Side-chain substitutions in a minibinder for a mitochondrial translocase subunit

The target was a subunit of the mitochondrial import inner membrane translocase from core chlorophytes, a group of green algae. Its binding site consisted of helical surfaces, with nonpolar side chains set among charged ones, and an adjoining loop.

The target sequence, which may represent one domain of the protein: MSGSEEKISPELQQFLLNEQAKAQMQQTVARLTDTCWDKCVGTPGRSLGSREEACLSDCAKRFIETTQFIIQRFQQKASAGGGF

The starting minibinder, 93 residues long: MNKTKFLVFLDMYKDLKGKLDPSDPDSQELFKVADKFAEDVAKDLKDPSPASRKKVAEDSKKVNKALNKLVKEGKVSRKDFAQFMVVRVFIQE

Structure prediction before any mutation:
């Protein structure tokens, strides 16, 4: 009876891929927060005013919409280019 | 992808909760409204509708109110509030 090699199970592989995707998205949120913070939050204060809240929300939405547009174009190009 | 975004939100929510005193009434209010938001997002992901999306949006406004109060009290930083707001925009888009 020969021994078997230890291999990463499909379940563990999928878990690791999901954790990597989560980490990348967390990094995206952190970078987006920093970018929008620099654009929208000017002076120190105890809280964010309604103008700053709206600015942050609008900044995040615009960035996400632009990124989604780029991803869609990449997916369309990859599909057309590869046929596969 | 929407599930992964929701998991990112839950991780960030867990981190924020860890910074807060669970016996503080204003922190308890945040937990209440954020838990409701999370429940309604999960339902919207499983069965999306205009009604479920509207409920999520209403919950999000309540989360903002509760967070801003904690920021005014110095219990949550302005940067952490901004990040938690951005992640909620992220999962709704």
């Amino acid at each position: 009876m020969s021994g078997s090699e230890e291999k990463i199970s499909p379940e563990l592989q999928q878990f690791l891929l999901n954790e990597q995707a989560k980490a990348q998205m967390q990094q995206t949120v952190a970078r987006l927060t920093d970018t929008c913070w620099d654009k929208c939050v000017g002076t120190p204060g105890r809280s964010l005013g309604s103008r700053e809240e709206a600015c942050l929300s609008d900044c995040a939405k615009r960035f996400i919409e632009t990124t989604q547009f780029i991803i869609q174009r990449f997916q369309q190009k990859a599909s057309a280019g590869g046929g596969f | 992808m929407n599930k992964t975004k929701f998991l990112v939100f839950l991780d960030m929510y867990k981190d924020l909760k860890g910074k807060l005193d669970p016996s503080d009434p204003d922190s308890q209010e945040l937990f209440k409204v954020a838990d409701k938001f999370a429940e309604d997002v999960a339902k919207d992901l499983k069965d999306p509708s205009p009604a479920s999306r509207k409920k999520v949006a209403e919950d999000s406004k309540k989360v903002n109110k509760a967070l801003n109060k904690l920021v005014k009290e110095g219990k949550v930083s302005r940067k952490d509030f901004a990040q938690f707001m951005v992640v909620r925009v992220f999962i709704q888009e």

All structures and outcomes described here were predicted by a model, and none came from experiment.

The starting binder engaged the target mainly through two helices. Helix 1 lay against target Lys22, Met25 and Gln26, while helix 4 stretched from target Trp37 and the nearby loop to target Val29 and Ile64. Each variant was made from the best design so far, called the incumbent, and compared with it.

The first variant, with leucine in place of Val8 and valine in place of Met12, performed about as well in silico as the start. In helix 1, Leu8 touched target Lys22, Met25 and Gln26 just as valine had, while the shorter Val12 lost methionine's contacts with target Gln26 and Val29. Neither substitution was kept.

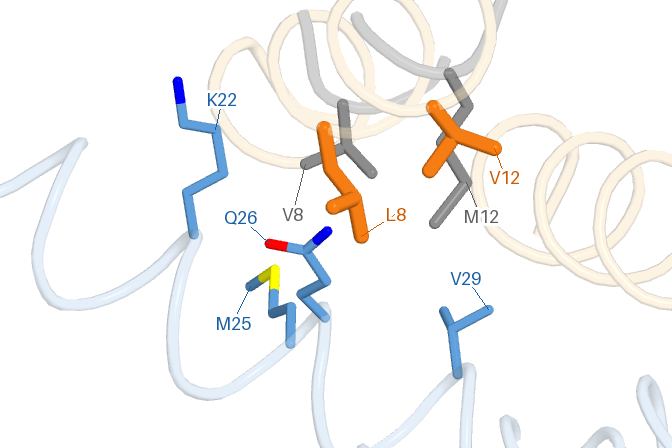
Leucine in place of Val8 and valine in place of Met12, with old side chains gray, new ones orange, and target Lys22, Met25, Gln26 and Val29 blue. The close-ups each come from a single predicted structure, whose polar contacts are dashed; the text follows the consensus of the predictions, so the two can differ.

Isoleucine in place of Met85, in helix 4, was predicted to boost binding. It retained the contacts with target Glu53 and Leu56 and added Ser57. Elsewhere, binder Phe90 reached target Leu32, and binder Met12 left target Val29. A branched side chain, less flexible than methionine, may have fitted this space more snugly. This variant became the incumbent.

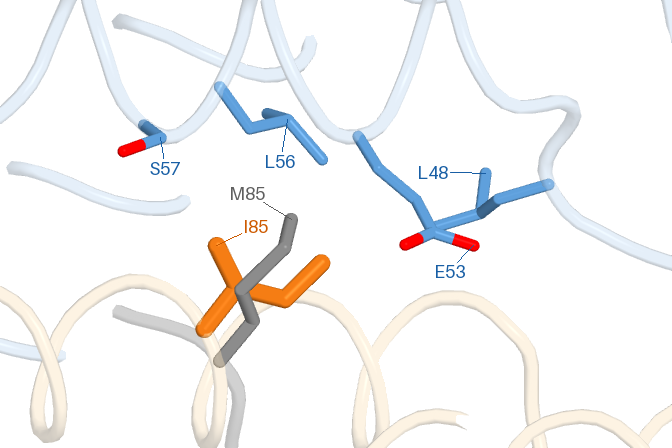
Isoleucine in place of Met85, beside target Leu48, Glu53, Leu56 and Ser57.

With leucine in place of Asn68 and glutamate in place of Val89, the design was expected to be a far weaker binder. In helix 3, Leu68 met target Gly49, where asparagine had only grazed the target. Glu89 kept valine's contacts with target Ser57, Ala60 and Lys61 and formed a hydrogen bond to Ser57. Partly burying a charge may have cost more than that bond returned, although neither substitution was tested alone.

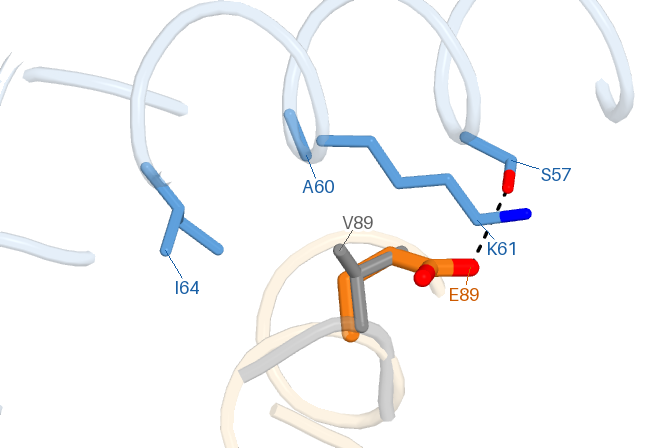
Glutamate in place of Val89, with target Ser57, Ala60, Lys61 and Ile64.

Leucine in place of Arg78 left predicted binding about the same. The helix 4 arginine had spread across target Trp37 and the loop from Pro44 to Leu48, hydrogen bonding to the backbone of Gly45. Leucine held only Trp37, Ser47 and Leu48, while binder Asn64 gained a hydrogen bond to target Glu53. The full set of loop contacts thus seemed dispensable, but the incumbent stood.

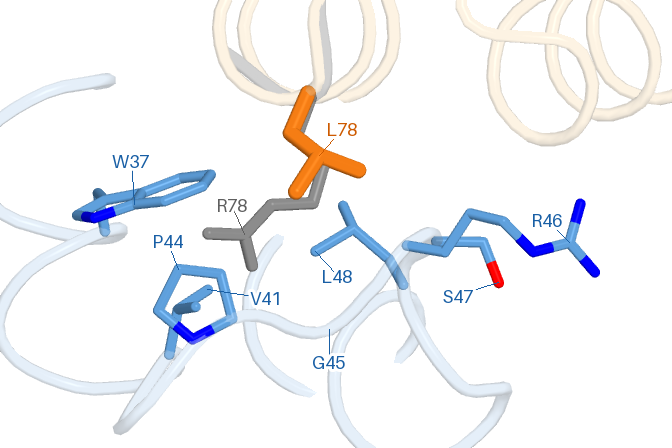
Leucine in place of Arg78, near target Trp37 and loop residues Pro44 to Leu48.

A variant with methionine in place of Gln83 and leucine in place of Phe90 roughly matched the incumbent in silico and was not adopted. Met83 added target Val29 to the existing contact with Thr33. Leu90 kept target Ile64 but lost Met25, Val29 and Leu32. A gain at one helix 4 position may have offset a loss at the other, or both may have mattered little.

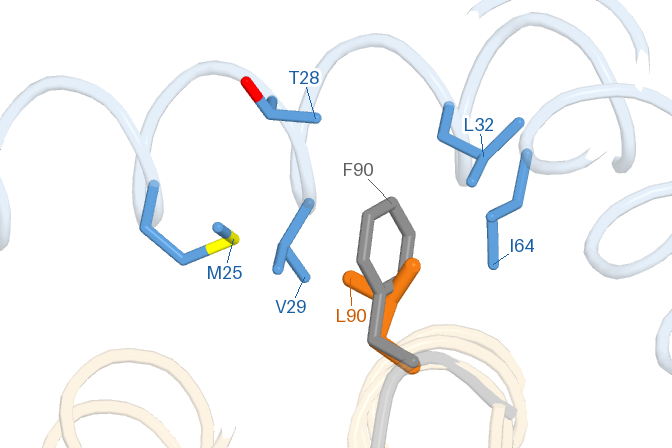
Leucine in place of Phe90, among target Met25, Val29, Leu32 and Ile64.

Alanine in place of Val8, together with aspartate in place of Phe90, was predicted to diminish binding severely. The binder could no longer be placed reliably on the target, so its new contacts were unknown. Val8 had rested on target Lys22, Met25 and Gln26, and Phe90 on a wholly nonpolar patch. A carboxylate would plausibly suit that patch poorly, but the smaller side chain at position 8 may also have contributed.

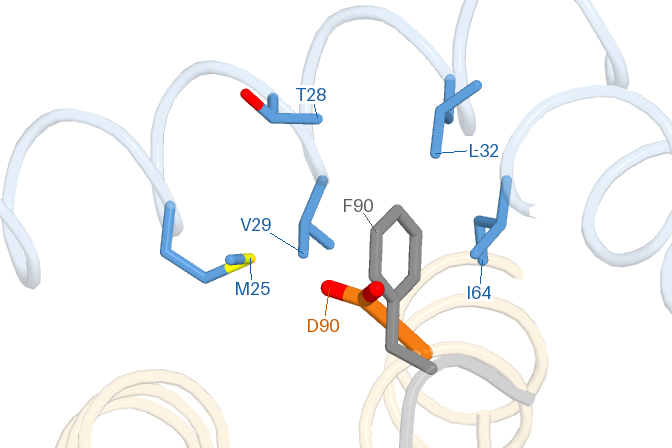
Aspartate in place of Phe90, shown with target Met25, Val29, Leu32 and Ile64.

Glutamine in place of Phe81 underperformed in silico. The helix 4 ring had lain against target Leu48 and Glu53. Glutamine still touched Leu48 and made a hydrogen bond to Glu53, but binder Arg78 lost its own contact with Leu48. The new bond apparently did not make up for exchanging a flat ring for a flexible polar chain.

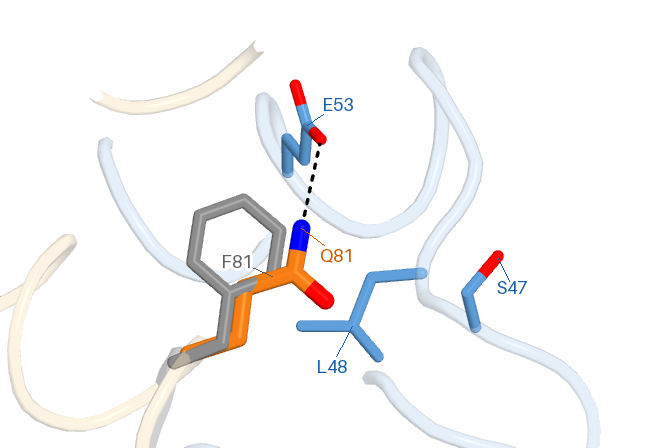
Glutamine in place of Phe81, next to target Ser47, Leu48 and Glu53.

Tyrosine in place of Ile85 was expected to make a much weaker binder, and no trustworthy arrangement of the complex emerged. The space against target Glu53, Leu56 and Ser57 had accepted methionine and favored isoleucine, so it was probably too confined for a large, rigid ring.

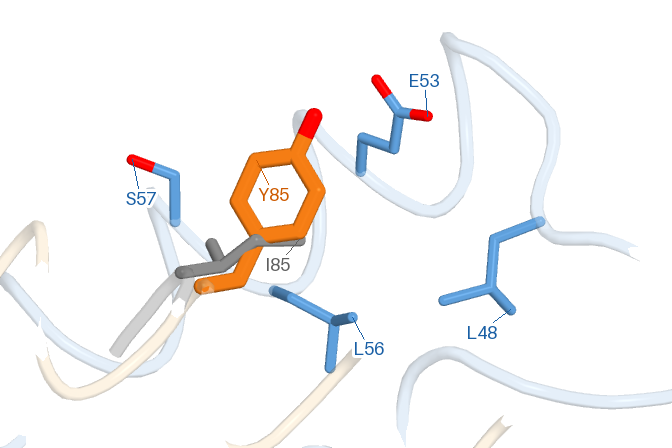
Tyrosine in place of Ile85, with target Leu48, Glu53, Leu56 and Ser57.

Two substitutions in helix 3, arginine in place of Asn64 and asparagine in place of Lys72, were together predicted to diminish binding. Arg64 turned a glancing contact with target Glu53 into a salt bridge, and Asn72 hydrogen bonded to target Ser47, against which lysine had simply rested. These apparent gains did not explain the result, though exposed polar bonds often add little because water competes for both partners.

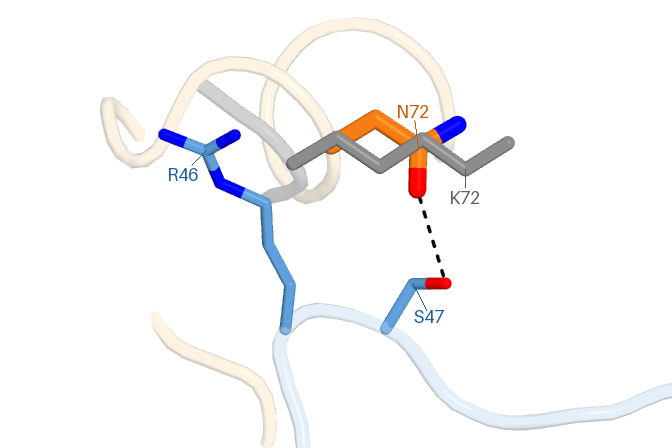
Asparagine in place of Lys72, beside target Arg46 and Ser47.

The variant with tyrosine in place of Asp11 underperformed in silico by a wide margin. The helix 1 aspartate had formed a salt bridge with target Lys22. Tyrosine lay against target Gln26 instead, and binder Thr4 also lost touch with Lys22. This suggested that the charge pair helped to seat helix 1.

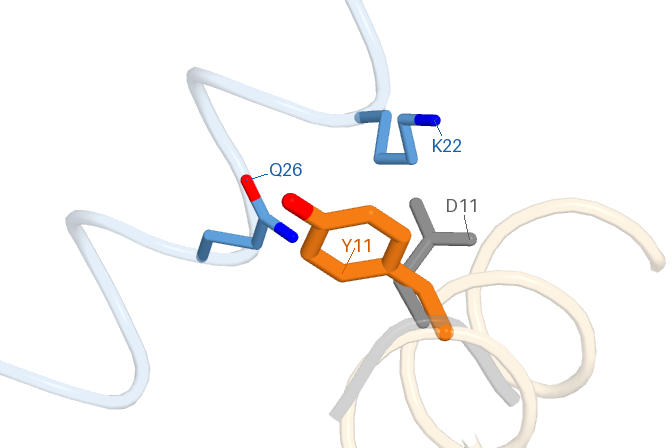
Tyrosine in place of Asp11, near target Lys22 and Gln26.

Isoleucine in place of Gln83 was expected to give a weaker binder. Both residues touched target Thr33, and the only contact lost was between binder Lys72 and target Ser47, which left the cause unclear. Since methionine had been tolerated here in a paired substitution, the position may have preferred an unbranched chain near the backbone.

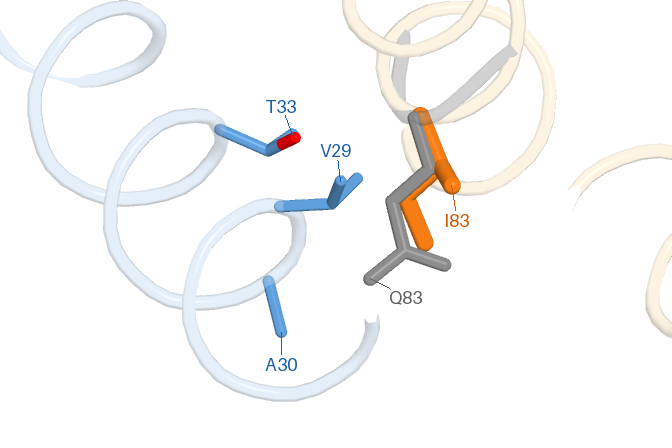
Isoleucine in place of Gln83, with target Val29, Ala30 and Thr33.

Glutamine in place of Arg78 was predicted to diminish binding. It preserved the hydrogen bond to the backbone of target Gly45 and the contacts with Trp37, Arg46 and Leu48, but lost Pro44 and Ser47. Leucine had held level with neither the charge nor that bond, so packing around Ser47, which arginine and leucine shared, may have mattered more.

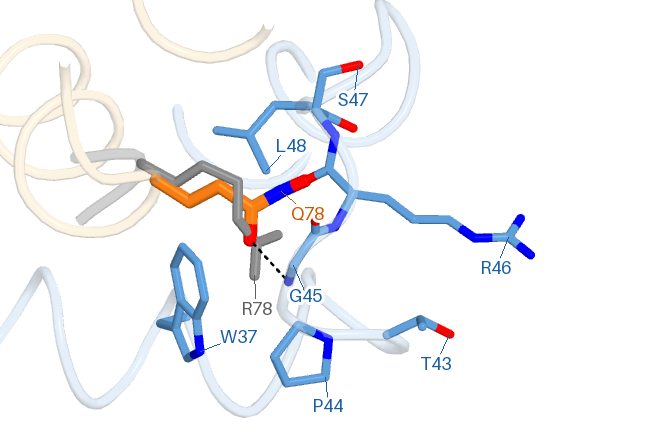
Glutamine in place of Arg78, alongside target Trp37 and loop residues Thr43 to Leu48.

With alanine in place of Asp11, the design underperformed in silico. The salt bridge to target Lys22 disappeared, and alanine made no lasting contact of its own. Both a small and a large replacement had now fared worse, pointing to the value of the charge pair. Tyrosine's bulk may have accounted for its greater penalty.

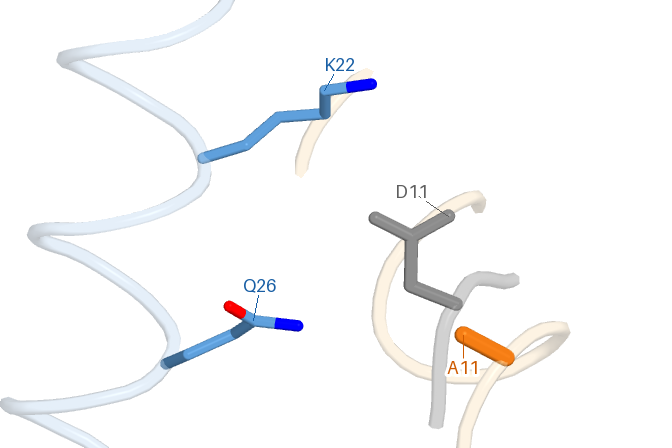
Alanine in place of Asp11, shown with target Lys22 and Gln26.

Alanine in place of Lys5, combined with asparagine in place of Glu93, was predicted to boost binding. In helix 1, Ala5 touched target Met25 as lysine had. At the binder's C terminus, Glu93 had contacted target Lys61 and Ile64 while lying near the like charge of Glu65. Asn93 kept Ile64, and its backbone hydrogen bonded to target Gln68. Relief of repulsion was a plausible cause, but the credit could not be divided. Both substitutions passed into the new incumbent.

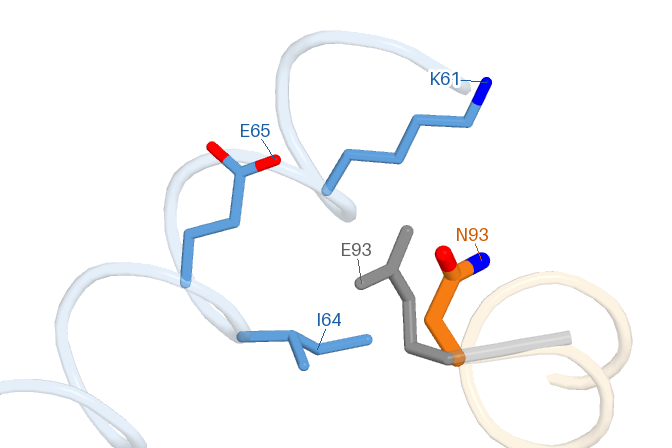
Asparagine in place of Glu93, near target Lys61, Ile64 and Glu65.

Isoleucine in place of Thr4 made no appreciable difference to predicted binding. It added target Lys22 to threonine's contacts with Ala21 and Met25, but extra nonpolar surface at this end of helix 1 seemed to offer little. Threonine was retained.

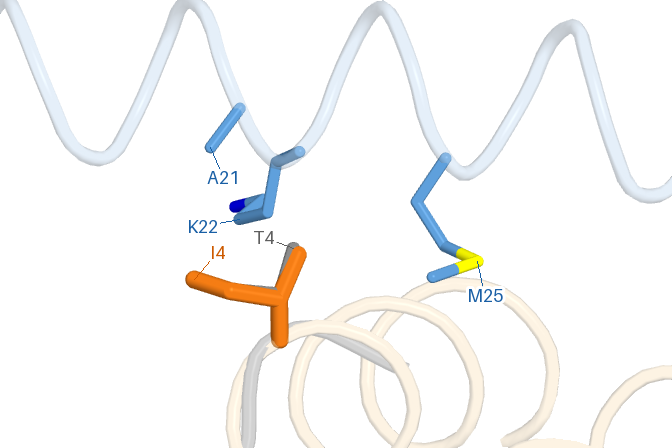
Isoleucine in place of Thr4, beside target Ala21, Lys22 and Met25.

A variant carrying asparagine in place of Asp44 was level with the incumbent in silico and was set aside. Neither side chain at this helix 2 position made sustained contact with the target, consistent with a charge that played little part in the interface.

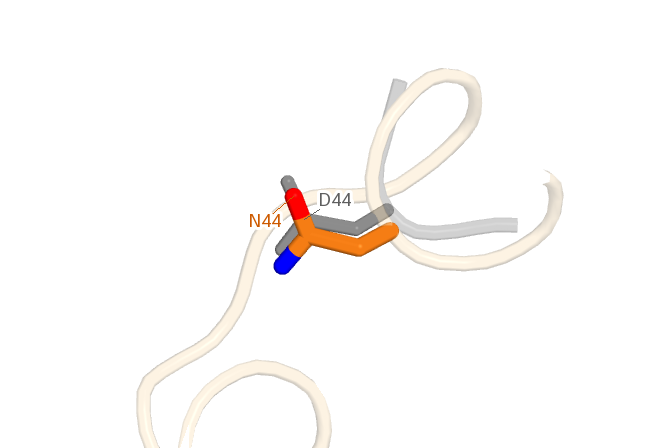
Asparagine in place of Asp44, with no target residue near enough to be drawn.

Tyrosine in place of Phe81 was expected to bind about as well as the incumbent. The ring stayed against target Leu48 and Glu53 and gained a hydrogen bond to Glu53. As with glutamine, that bond brought no evident advantage, and the substitution was not kept.

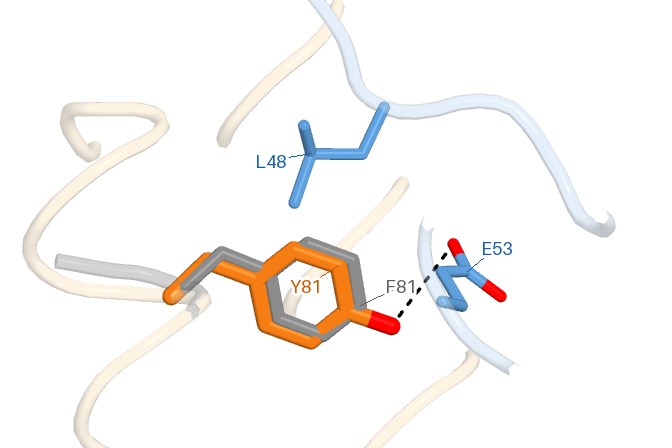
Tyrosine in place of Phe81, with target Leu48 and Glu53.

With methionine in place of Phe90, predicted binding was essentially unchanged, and the incumbent remained. Methionine kept target Met25, Thr28 and Ile64 but gave up Val29, Leu32 and Phe63. Taken with the leucine and aspartate variants, this suggested that nonpolar character mattered more here than the ring's full reach.

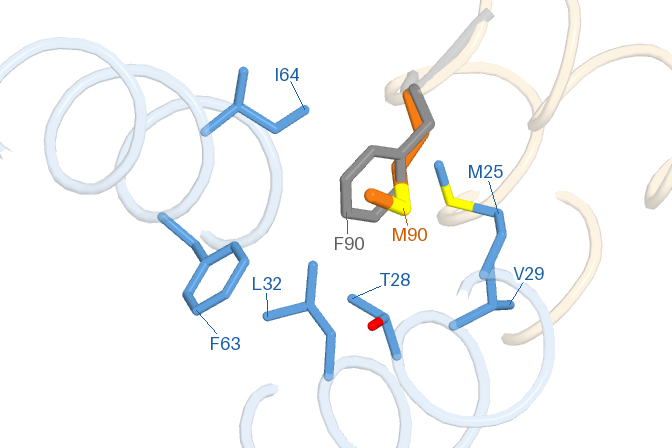
Methionine in place of Phe90, among target Met25, Thr28, Val29, Leu32, Phe63 and Ile64.

Histidine in place of Phe81 outperformed the incumbent in silico and was adopted. It stayed on target Leu48 but no longer touched Glu53, while binder Asp11 gained packing against target Lys22. A smaller ring may have preserved the flat surface that glutamine lacked without crowding the charged Glu53, although the contacts alone did not establish this.

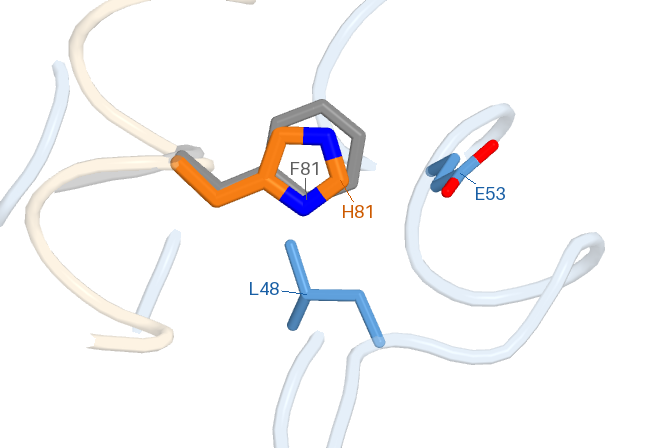
Histidine in place of Phe81, next to target Leu48 and Glu53.

This variant was the best overall and was expected to be a far stronger binder than the start. It carried alanine in place of Lys5, histidine in place of Phe81, isoleucine in place of Met85 and asparagine in place of Glu93.

Its sequence: MNKTAFLVFLDMYKDLKGKLDPSDPDSQELFKVADKFAEDVAKDLKDPSPASRKKVAEDSKKVNKALNKLVKEGKVSRKDHAQFIVVRVFIQN

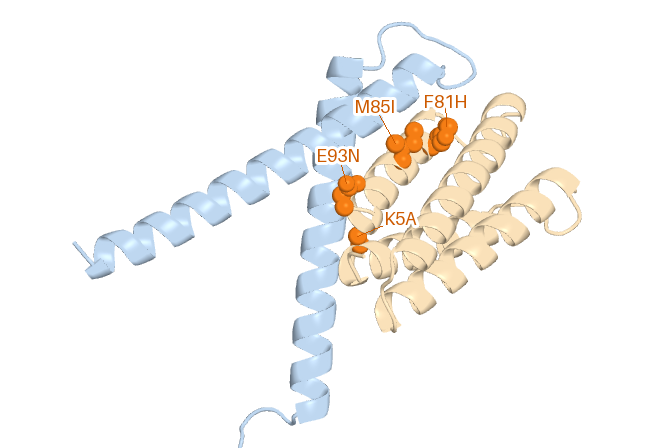
The whole final complex, with the target pale blue, the binder pale orange and the side chains that differ from the start as orange spheres.

For this target, the predictions favored an interface carried by a largely nonpolar face of helix 4. That meant isoleucine at binder position 85 against target Leu56 and Ser57, valines at 86 and 89 around target Ala60, and phenylalanine or methionine at 90 against target Met25 and Ile64. Binder position 81 called for a ring against target Leu48, preferably histidine, and position 78 accepted arginine or leucine beside target Trp37 and the loop. In helix 1, the predictions favored aspartate at 11, paired with target Lys22. A second salt bridge, from binder Lys79 to target Asp34, was present in the best design but was never tested by substitution. Alanine at 5 and a neutral asparagine at 93 were favored as a pair.

The predictions disfavored removing Asp11, or placing tyrosine at 85, glutamine at 78 or 81, or isoleucine at 83. Acidic side chains at 89 and 90 also appeared best avoided, though each was seen only alongside another substitution. Added hydrogen bonds or salt bridges to target Glu53 brought no predicted gain in the variants that made them.